Mutants of a minibinder against a HicB-like antitoxin protein

The target is the HicB-like antitoxin of toxin-antitoxin system domain-containing protein.

Target sequence: MEYTVILHPAEEGGYWGEVPALEGCFSQGQTVEETISNIREAIESHLIALKEDGKQAPKDQTMVFSHIEI

Starting binder sequence: QHYISMKEYAAFLSAIESGDEKGALELLEKFKTDKEYNPRNSLISILLRVQNKLALLLLEEMLKEVDEDPEGYDSAIIAQLKRVYERVKAAN

Predicted starting complex, target first:
């Protein structure tokens, strides 16, 4: 099972990450690798909470990124 | 907002790594009072990364808070806390 993770660089260094398919699933870290490791754990915990609530794991979201010039 | 500044992140990590219980508890209390922040995912991740006895103590404090007010916590946070607590306890 795969989930898309979006990493946002912070101005003072480091990253925070979000998971589009899992509302409220975030983490952060000092490096890309640390952030991915932390958010993997957050995803696992989020899915366990959904299962305990009798809910199905959402499918990963399909996304398209584009650039529009004004 | 679900993340803390990287200065705060580094301060909490440093306090846990160095065994600075007073400093770690002061930071934890500061983060709990911010109504627009819910950084608990990040805090629990730091405790998992360090896995020392101070990290275990803080996880126990957070579990007590959940037991005293379970409706004040998101179910995903509770699941994370329980899973990380068991892993850190096993390491100590």
């Amino acid at each position: 099972m795969e989930y898309t993770v979006i990493l946002h660089p912070a101005e003072e260094g480091g990253y925070w990450g979000e998971v589009p398919a899992l509302e409220g699933c975030f983490s952060q870290g000092q490096t890309v690798e640390e952030t991915i490791s932390n958010i993997r754990e957050a995803i696992e915990s989020h899915l366990i909470a959904l299962k305990e609530d009798g809910k199905q794991a959402p499918k990963d979201q399909t996304m398209v990124f584009s650039h529009i010039e004004i | 907002q679900h993340y803390i500044s990287m200065k705060e992140y580094a301060a909490f990590l440093s306090a846990i790594e160095s065994g600075d219980e007073k400093g770690a508890l002061e930071l934890l209390e500061k983060f709990k009072t911010d109504k627009e922040y819910n950084p608990r995912n990040s805090l629990i991740s730091i405790l998992l990364r360090v896995q020392n006895k101070l990290a275990l103590l803080l996880l126990e404090e957070m579990l007590k808070e959940v037991d005293e007010d379970p409706e004040g916590y998101d179910s995903a946070i509770i699941a994370q806390l329980k899973r990380v607590y068991e892993r850190v306890k096993a390491a100590n």

All structures here, and every verdict on whether binding strengthens, weakens or holds, are computed rather than measured.

1. With the starting binder as the working design, what follows from leucine in place of Ala10, a helix 1 residue that only grazes the target's Gln30? Prediction: Computed affinity falls sharply, and no reliable bound structure emerges. There may be too little room for a larger side chain.

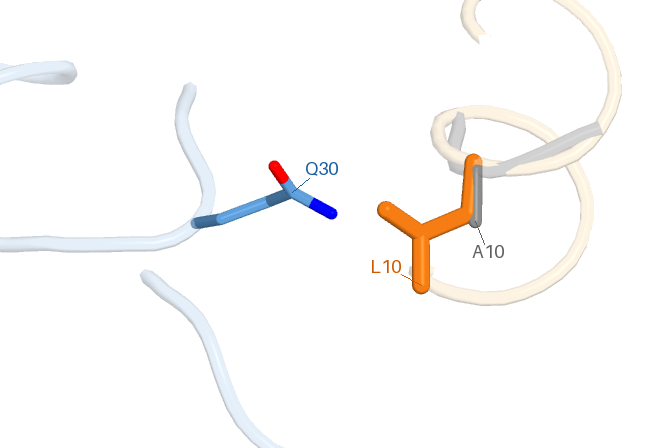
Leucine (orange) in place of Ala10 (gray), overlaid on the earlier pose beside target Gln30 (blue). The close-ups each come from a single predicted structure, whose polar contacts are dashed; the discussion ignores those that don't recur across predictions.

2. What about serine in place of Ile4 and tyrosine in place of Ser45? The binder's loop residue Ile4 makes a backbone hydrogen bond to target Gln28, while its Ser45, in helix 3, hydrogen-bonds to target Ser27 and touches Asn38. Prediction: Modelled affinity falls steeply, with no convincing placement on the target. The bulky tyrosine may crowd the interface, though this mutant cannot separate the two effects.

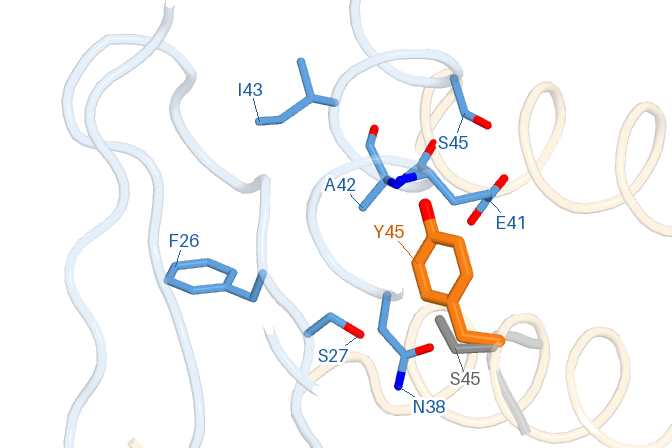
Tyrosine in place of binder Ser45, overlaid on the earlier pose near target Ser27, Asn38, Glu41 and Ala42.

3. How does the binder fare with valine in place of Ala79, which sits in helix 5 against the target's Ala49? Prediction: Predicted affinity rises, and this becomes the working design. Valine keeps that contact and reaches target Ser45 and Ile48, probably burying more nonpolar surface on the target's helix.

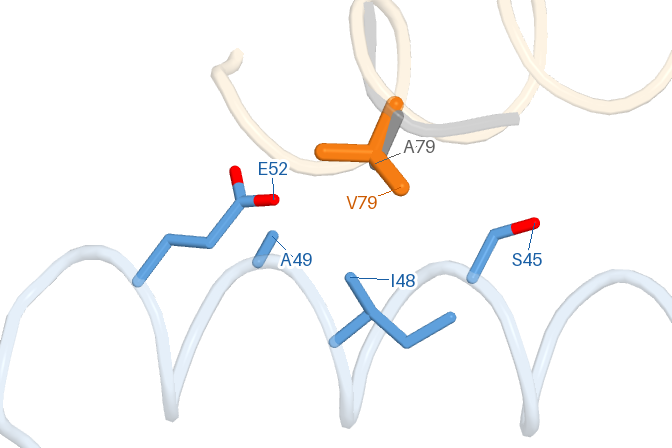
Valine in place of Ala79, with target Ser45, Ile48, Ala49 and Glu52.

4. What happens with asparagine in place of Val79, which rests on the target's Ser45, Ile48 and Ala49? Prediction: There is a large fall in expected affinity. Asparagine hydrogen-bonds to target Glu52 but retains only Ile48 of the earlier partners, and contacts around target Glu41 rearrange. A polar amide seems a poor cover for this largely nonpolar patch.

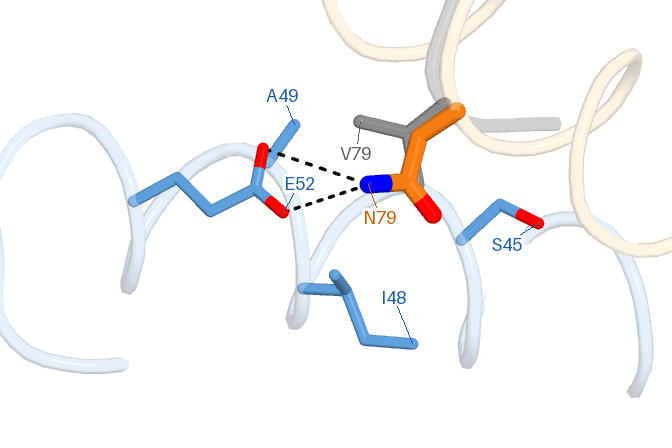
Asparagine in place of Val79, with target Ser45, Ile48, Ala49 and Glu52.

5. What if helix 5 carries asparagine in place of Gln80 and glutamate in place of Arg83? Gln80 hydrogen-bonds to target Glu41, and Arg83 forms salt bridges with target Glu41 and Glu44, also contacting Ser45 and Ile48 there. Prediction: Computed affinity falls greatly, and the complex cannot be modelled with confidence. Repulsion between the new glutamate and the target's acidic pair is plausible, although the shorter amide may contribute.

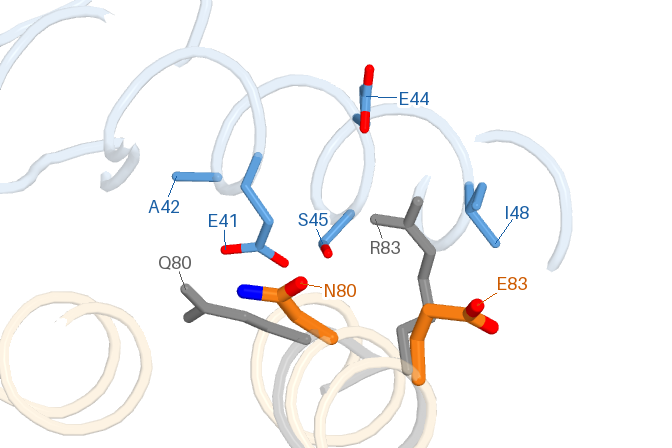
Glutamate in place of Arg83 and asparagine in place of Gln80, overlaid on the earlier pose near target Glu41, Glu44 and Ser45.

6. What comes of tyrosine in place of Met6 together with isoleucine in place of Val79? Met6, in helix 1, lies against target Glu12, Gly14 and Gln30, and Val79 against target Ser45, Ile48 and Ala49. Prediction: The pair brings a steep fall in modelled affinity. Both new residues keep those partners, and tyrosine adds target Gly13, so the contacts do not explain the loss.

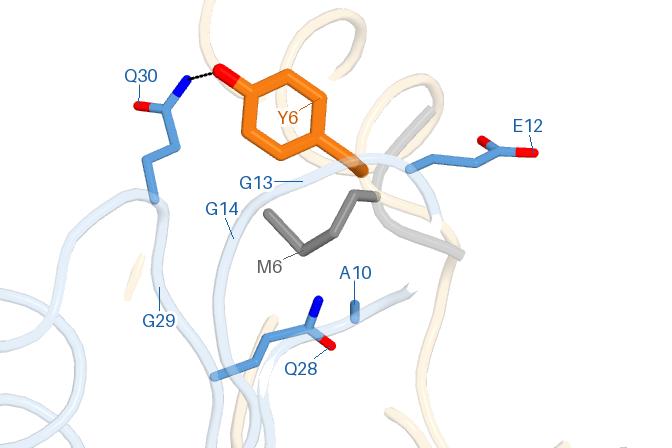
Tyrosine in place of Met6, with target Glu12, Gly13, Gly14 and Gln30.

7. What does asparagine in place of Tyr9 do? This helix 1 tyrosine lies across target Gln28, Gly29 and Gln30 and hydrogen-bonds to Glu34 and Asn38. Prediction: Expected affinity falls sharply, leaving no trustworthy pose. Asparagine probably lacks both the breadth to cover the target's strand and the reach to meet its helix.

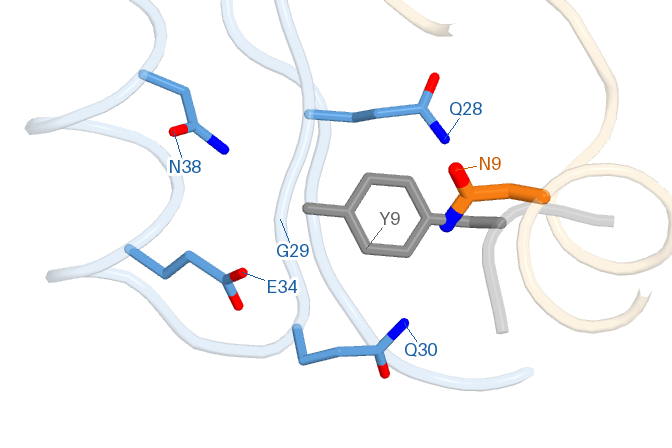
Asparagine in place of Tyr9, with target Gln28, Gly29, Gln30, Glu34 and Asn38.

8. How about arginine in place of Tyr3 and methionine in place of Lys7? The loop residue Tyr3 touches target Trp16 and Gln28, and Lys7, in helix 1, makes a backbone hydrogen bond to target Glu12. Prediction: Predicted affinity falls a long way, and the binding geometry becomes uncertain. Losing aromatic packing against the tryptophan could be responsible, but neither mutation is tested alone.

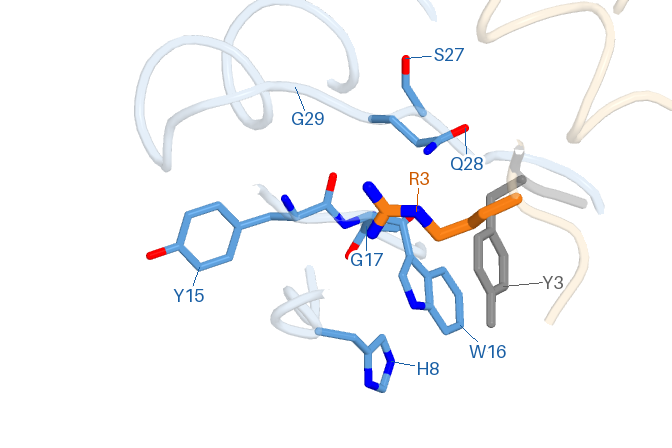
Arginine in place of Tyr3, overlaid on the earlier pose near target Trp16 and Gln28.

9. What results from glutamine in place of Asn41 and histidine in place of Ser75? Asn41, in helix 3, touches target Phe26, while Ser75, in helix 5, hydrogen-bonds to target Asp53. Prediction: Computed affinity rises, and both mutations join the working design. Glutamine keeps its packing and hydrogen-bonds to the target backbone at Gly24 and Phe26. Histidine touches target Ala49 and hydrogen-bonds to Glu52 and Asp53. Longer reach may help at either site.

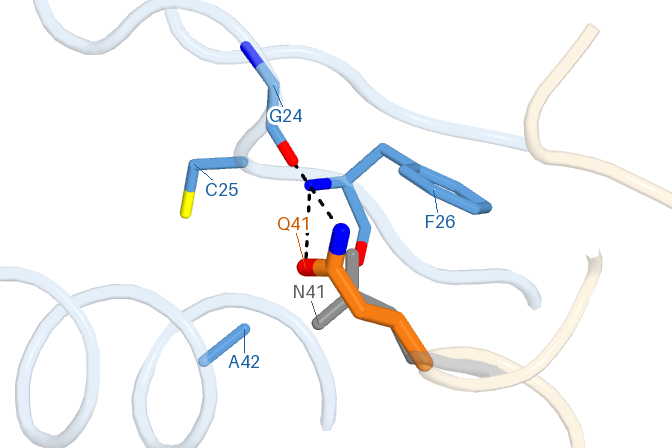
Glutamine in place of Asn41, with target Gly24, Cys25, Phe26 and Ala42.

10. What is the effect of tyrosine in place of Arg49, a helix 3 residue that hydrogen-bonds to target Gln30 and forms a salt bridge with Glu34? Prediction: Modelled affinity falls. The ring still touches Glu34 but makes neither polar interaction, suggesting that packing alone cannot replace a complementary charge.

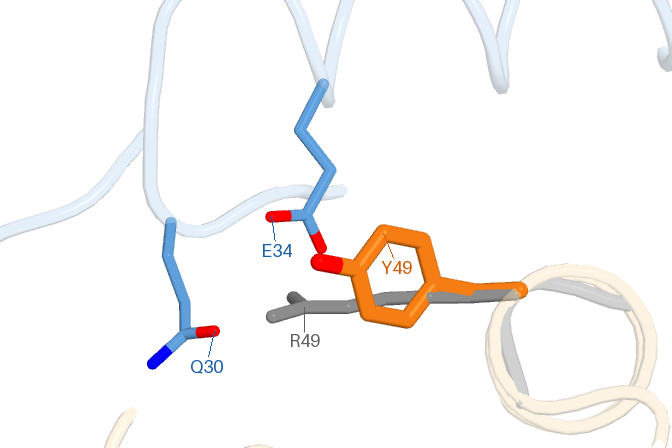
Tyrosine in place of Arg49, with target Gln30 and Glu34.

11. What does tyrosine in place of Ser45 do by itself, where the binder's serine hydrogen-bonds to target Ser27 and touches Asn38? Prediction: Expected affinity falls. Tyrosine contacts target Ser27, Asn38 and Glu41 and hydrogen-bonds to the Ala42 backbone. However, binder Gln41 loses its hydrogen bond to target Phe26, and binder Gln80 parts from target Glu41. The ring apparently makes room at its neighbours' expense.

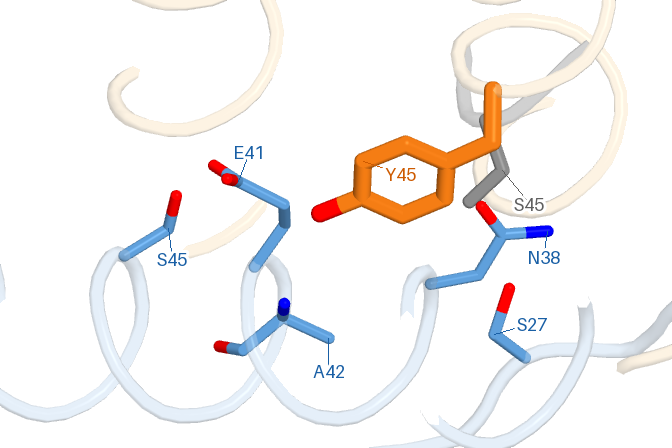
Tyrosine in place of binder Ser45, with target Ser27, Asn38, Glu41 and Ala42.

12. And valine in place of Leu13 with proline in place of Arg49? Leu13, in helix 1, just brushes target Gln30, while Arg49 engages both Gln30 and Glu34. Prediction: The result is a fall in computed affinity. Valine remains peripheral, and proline has no lasting target contact. The lost salt bridge and proline's tendency to disrupt helices are likely causes, though valine may share the responsibility.

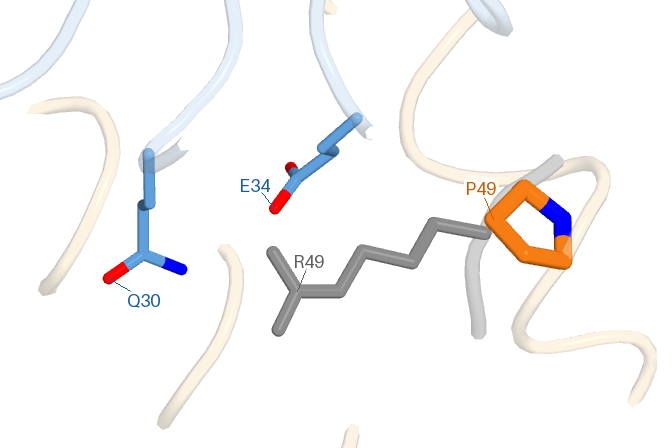
Proline in place of Arg49, with target Gln30 and Glu34.

13. How does a mutant with tyrosine in place of Met6 and asparagine in place of Gln41 compare? Met6 touches target Glu12, Gly14 and Gln30, with a backbone hydrogen bond to Glu12, and Gln41 bonds to the target backbone at Gly24 and Phe26. Prediction: Predicted affinity falls. Packing persists and tyrosine adds target Gly13, but all those hydrogen bonds disappear, so either mutation could account for the decline.

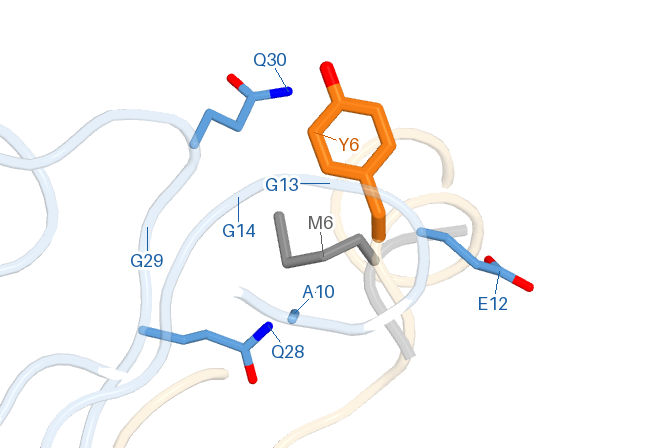
Tyrosine in place of Met6, with target Glu12, Gly13, Gly14 and Gln30.

14. What about methionine in place of Ile4 and alanine in place of Ser45? Ile4 bonds through the backbone to target Gln28, and the binder's serine contacts target Ser27 and Asn38. Prediction: Modelled affinity holds roughly steady, and the working design stays as it is. The backbone bond and Asn38 contact survive, while the Ser27 hydrogen bond goes and binder Tyr3 leaves Gln28. The serine hydroxyl seems dispensable, unless methionine compensates.

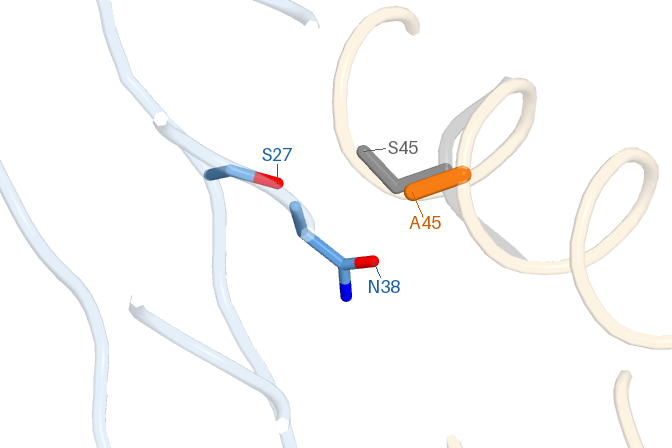
Alanine in place of binder Ser45, with target Ser27 and Asn38.

15. What follows from phenylalanine in place of Tyr9 and alanine in place of Arg83? Tyr9 here hydrogen-bonds to target Glu34 and the Gln28 backbone, and Arg83 pairs with target Glu41 and Glu44. Prediction: Expected affinity falls heavily. Phenylalanine still covers target Gln28 through Gln30 but loses the hydrogen bonds, and alanine makes no stable contact. The missing polar interactions probably matter, in unknown proportions.

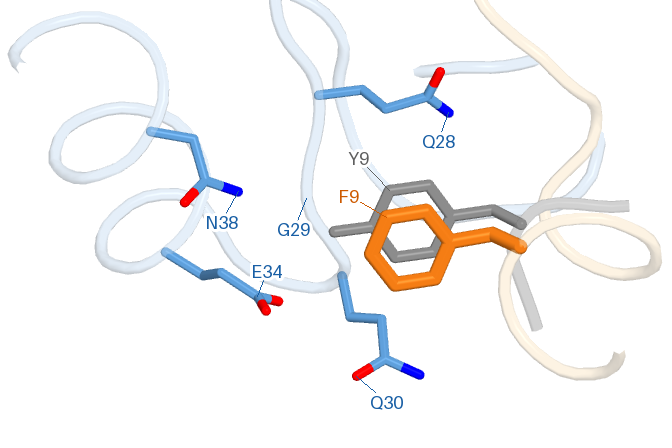
Phenylalanine in place of Tyr9, with target Gln28, Gly29, Gln30, Glu34 and Asn38.

16. What if the binder has lysine in place of Leu13 and methionine in place of Gln80? Leu13 scarcely reaches target Gln30, while Gln80 hydrogen-bonds to target Glu41 and touches target Ser45. Prediction: Computed affinity rises, making this the working design. Lysine hydrogen-bonds to Gln30 and forms a salt bridge with target Glu34, and methionine lies along target Glu41, Ala42 and Ser45. Binder Tyr9 and Arg49 also gain hydrogen bonds to target Asn38. Charge pairing, broader packing or both may explain the gain.

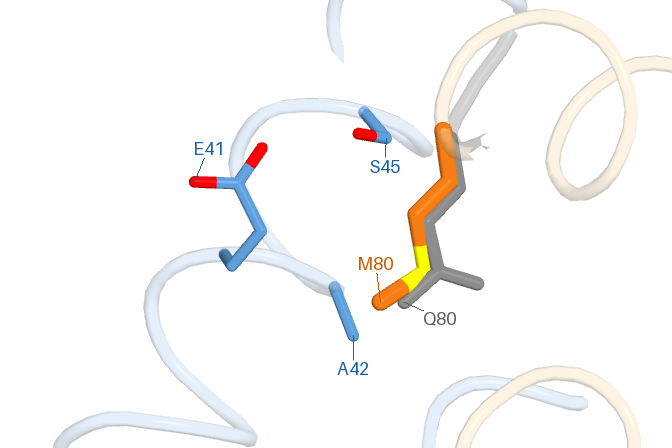
Methionine in place of Gln80, with target Glu41, Ala42 and Ser45.

17. What happens with tryptophan in place of Met6 and arginine in place of Ser42? Met6 now rests on target Gly14 and Gln30, and Ser42, in helix 3, hydrogen-bonds to target Gln28. Prediction: Modelled affinity falls sharply. Tryptophan touches only target Glu12, and arginine trades the Gln28 hydrogen bond for a salt bridge with Glu12. Despite new contacts elsewhere, binder Tyr3 and Ile4 lose their hold on the target's strands, suggesting that the added bulk displaces their loop.

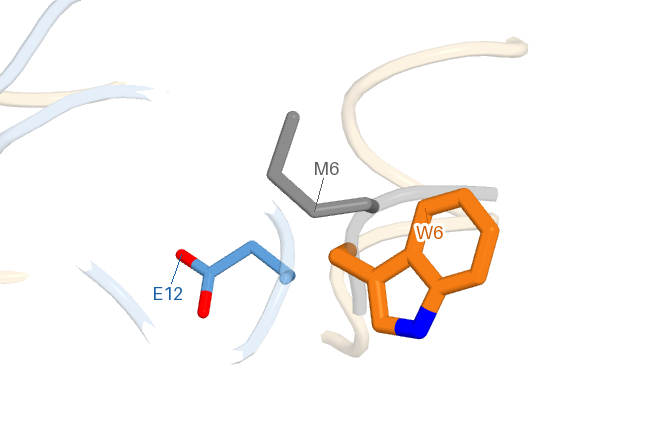
Tryptophan in place of Met6 near target Glu12, with the old binder overlaid on the new pose.

18. How do isoleucine in place of Tyr9 and leucine in place of Val84 fare? Tyr9 spans target Gln28 through Gln30 and hydrogen-bonds to Glu34 and Asn38, while Val84, in helix 5, touches target Glu41. Prediction: There is a large fall in predicted affinity. Isoleucine reaches only Gln28, leucine hardly meets Glu41, and the binder's Lys13 and Ser45 lose their polar contacts. Removing the tyrosine may loosen this whole region, though leucine's share is unknown.

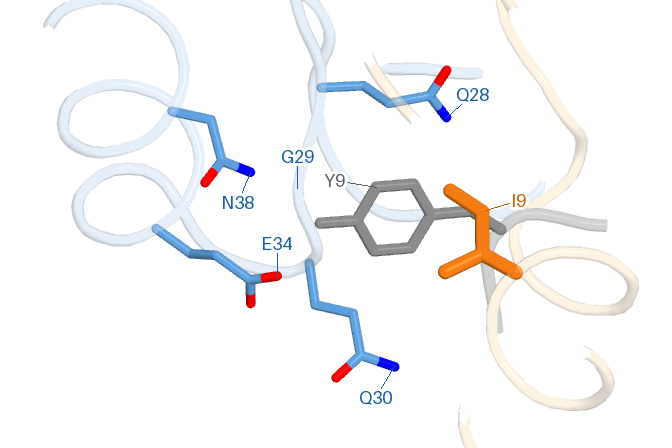
Isoleucine in place of Tyr9, with target Gln28, Gly29, Gln30, Glu34 and Asn38.

The best of the series is mutant 16, which differs from the start by carrying Lys13, Gln41, His75, Val79 and Met80. Its predicted affinity is far higher than the starting binder's, and its interface is modelled with confidence.

Final binder sequence: QHYISMKEYAAFKSAIESGDEKGALELLEKFKTDKEYNPRQSLISILLRVQNKLALLLLEEMLKEVDEDPEGYDHAIIVMLKRVYERVKAAN

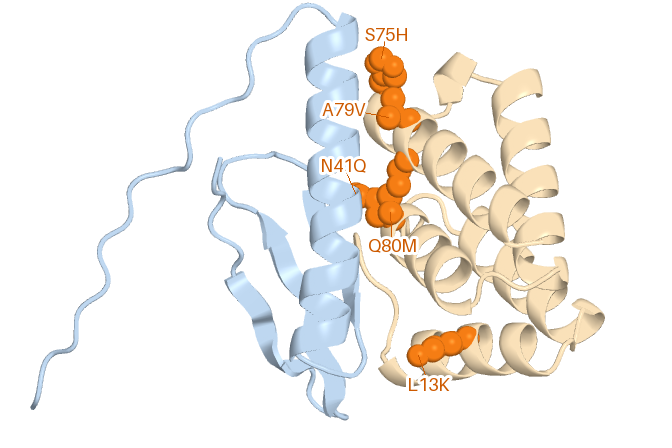
The final complex, with the target pale blue, the binder pale orange and side chains that differ from the start as orange spheres.

What does this target want from a binder? Along the target's helix, the predictions favor positive charges facing its glutamates: binder Arg83 opposite Glu41 and Glu44, and binder Lys13 and Arg49 opposite Glu34. They also favor a compact nonpolar valine at binder position 79, the only gain traced to a single mutation. Binder Met80 adds packing, and His75 and Gln41 add hydrogen bonds, although these, like Lys13, improve the design only as tested in pairs. Over the target's strands and adjoining loops, the favored binder has an aromatic residue at position 3, a backbone hydrogen bond at 4, methionine at 6 and a tyrosine at 9 that uses both ring and hydroxyl.

The predictions favor keeping binder positions 10 and 45 small, and avoiding asparagine at 9 or 79 and loss of the charge at 49. Paired mutants also argue, less directly, against large rings at 6, arginine at 42, isoleucine at 79 and glutamate or alanine at 83. A larger side chain is disfavored when its new contacts come at the cost of those its neighbours already make.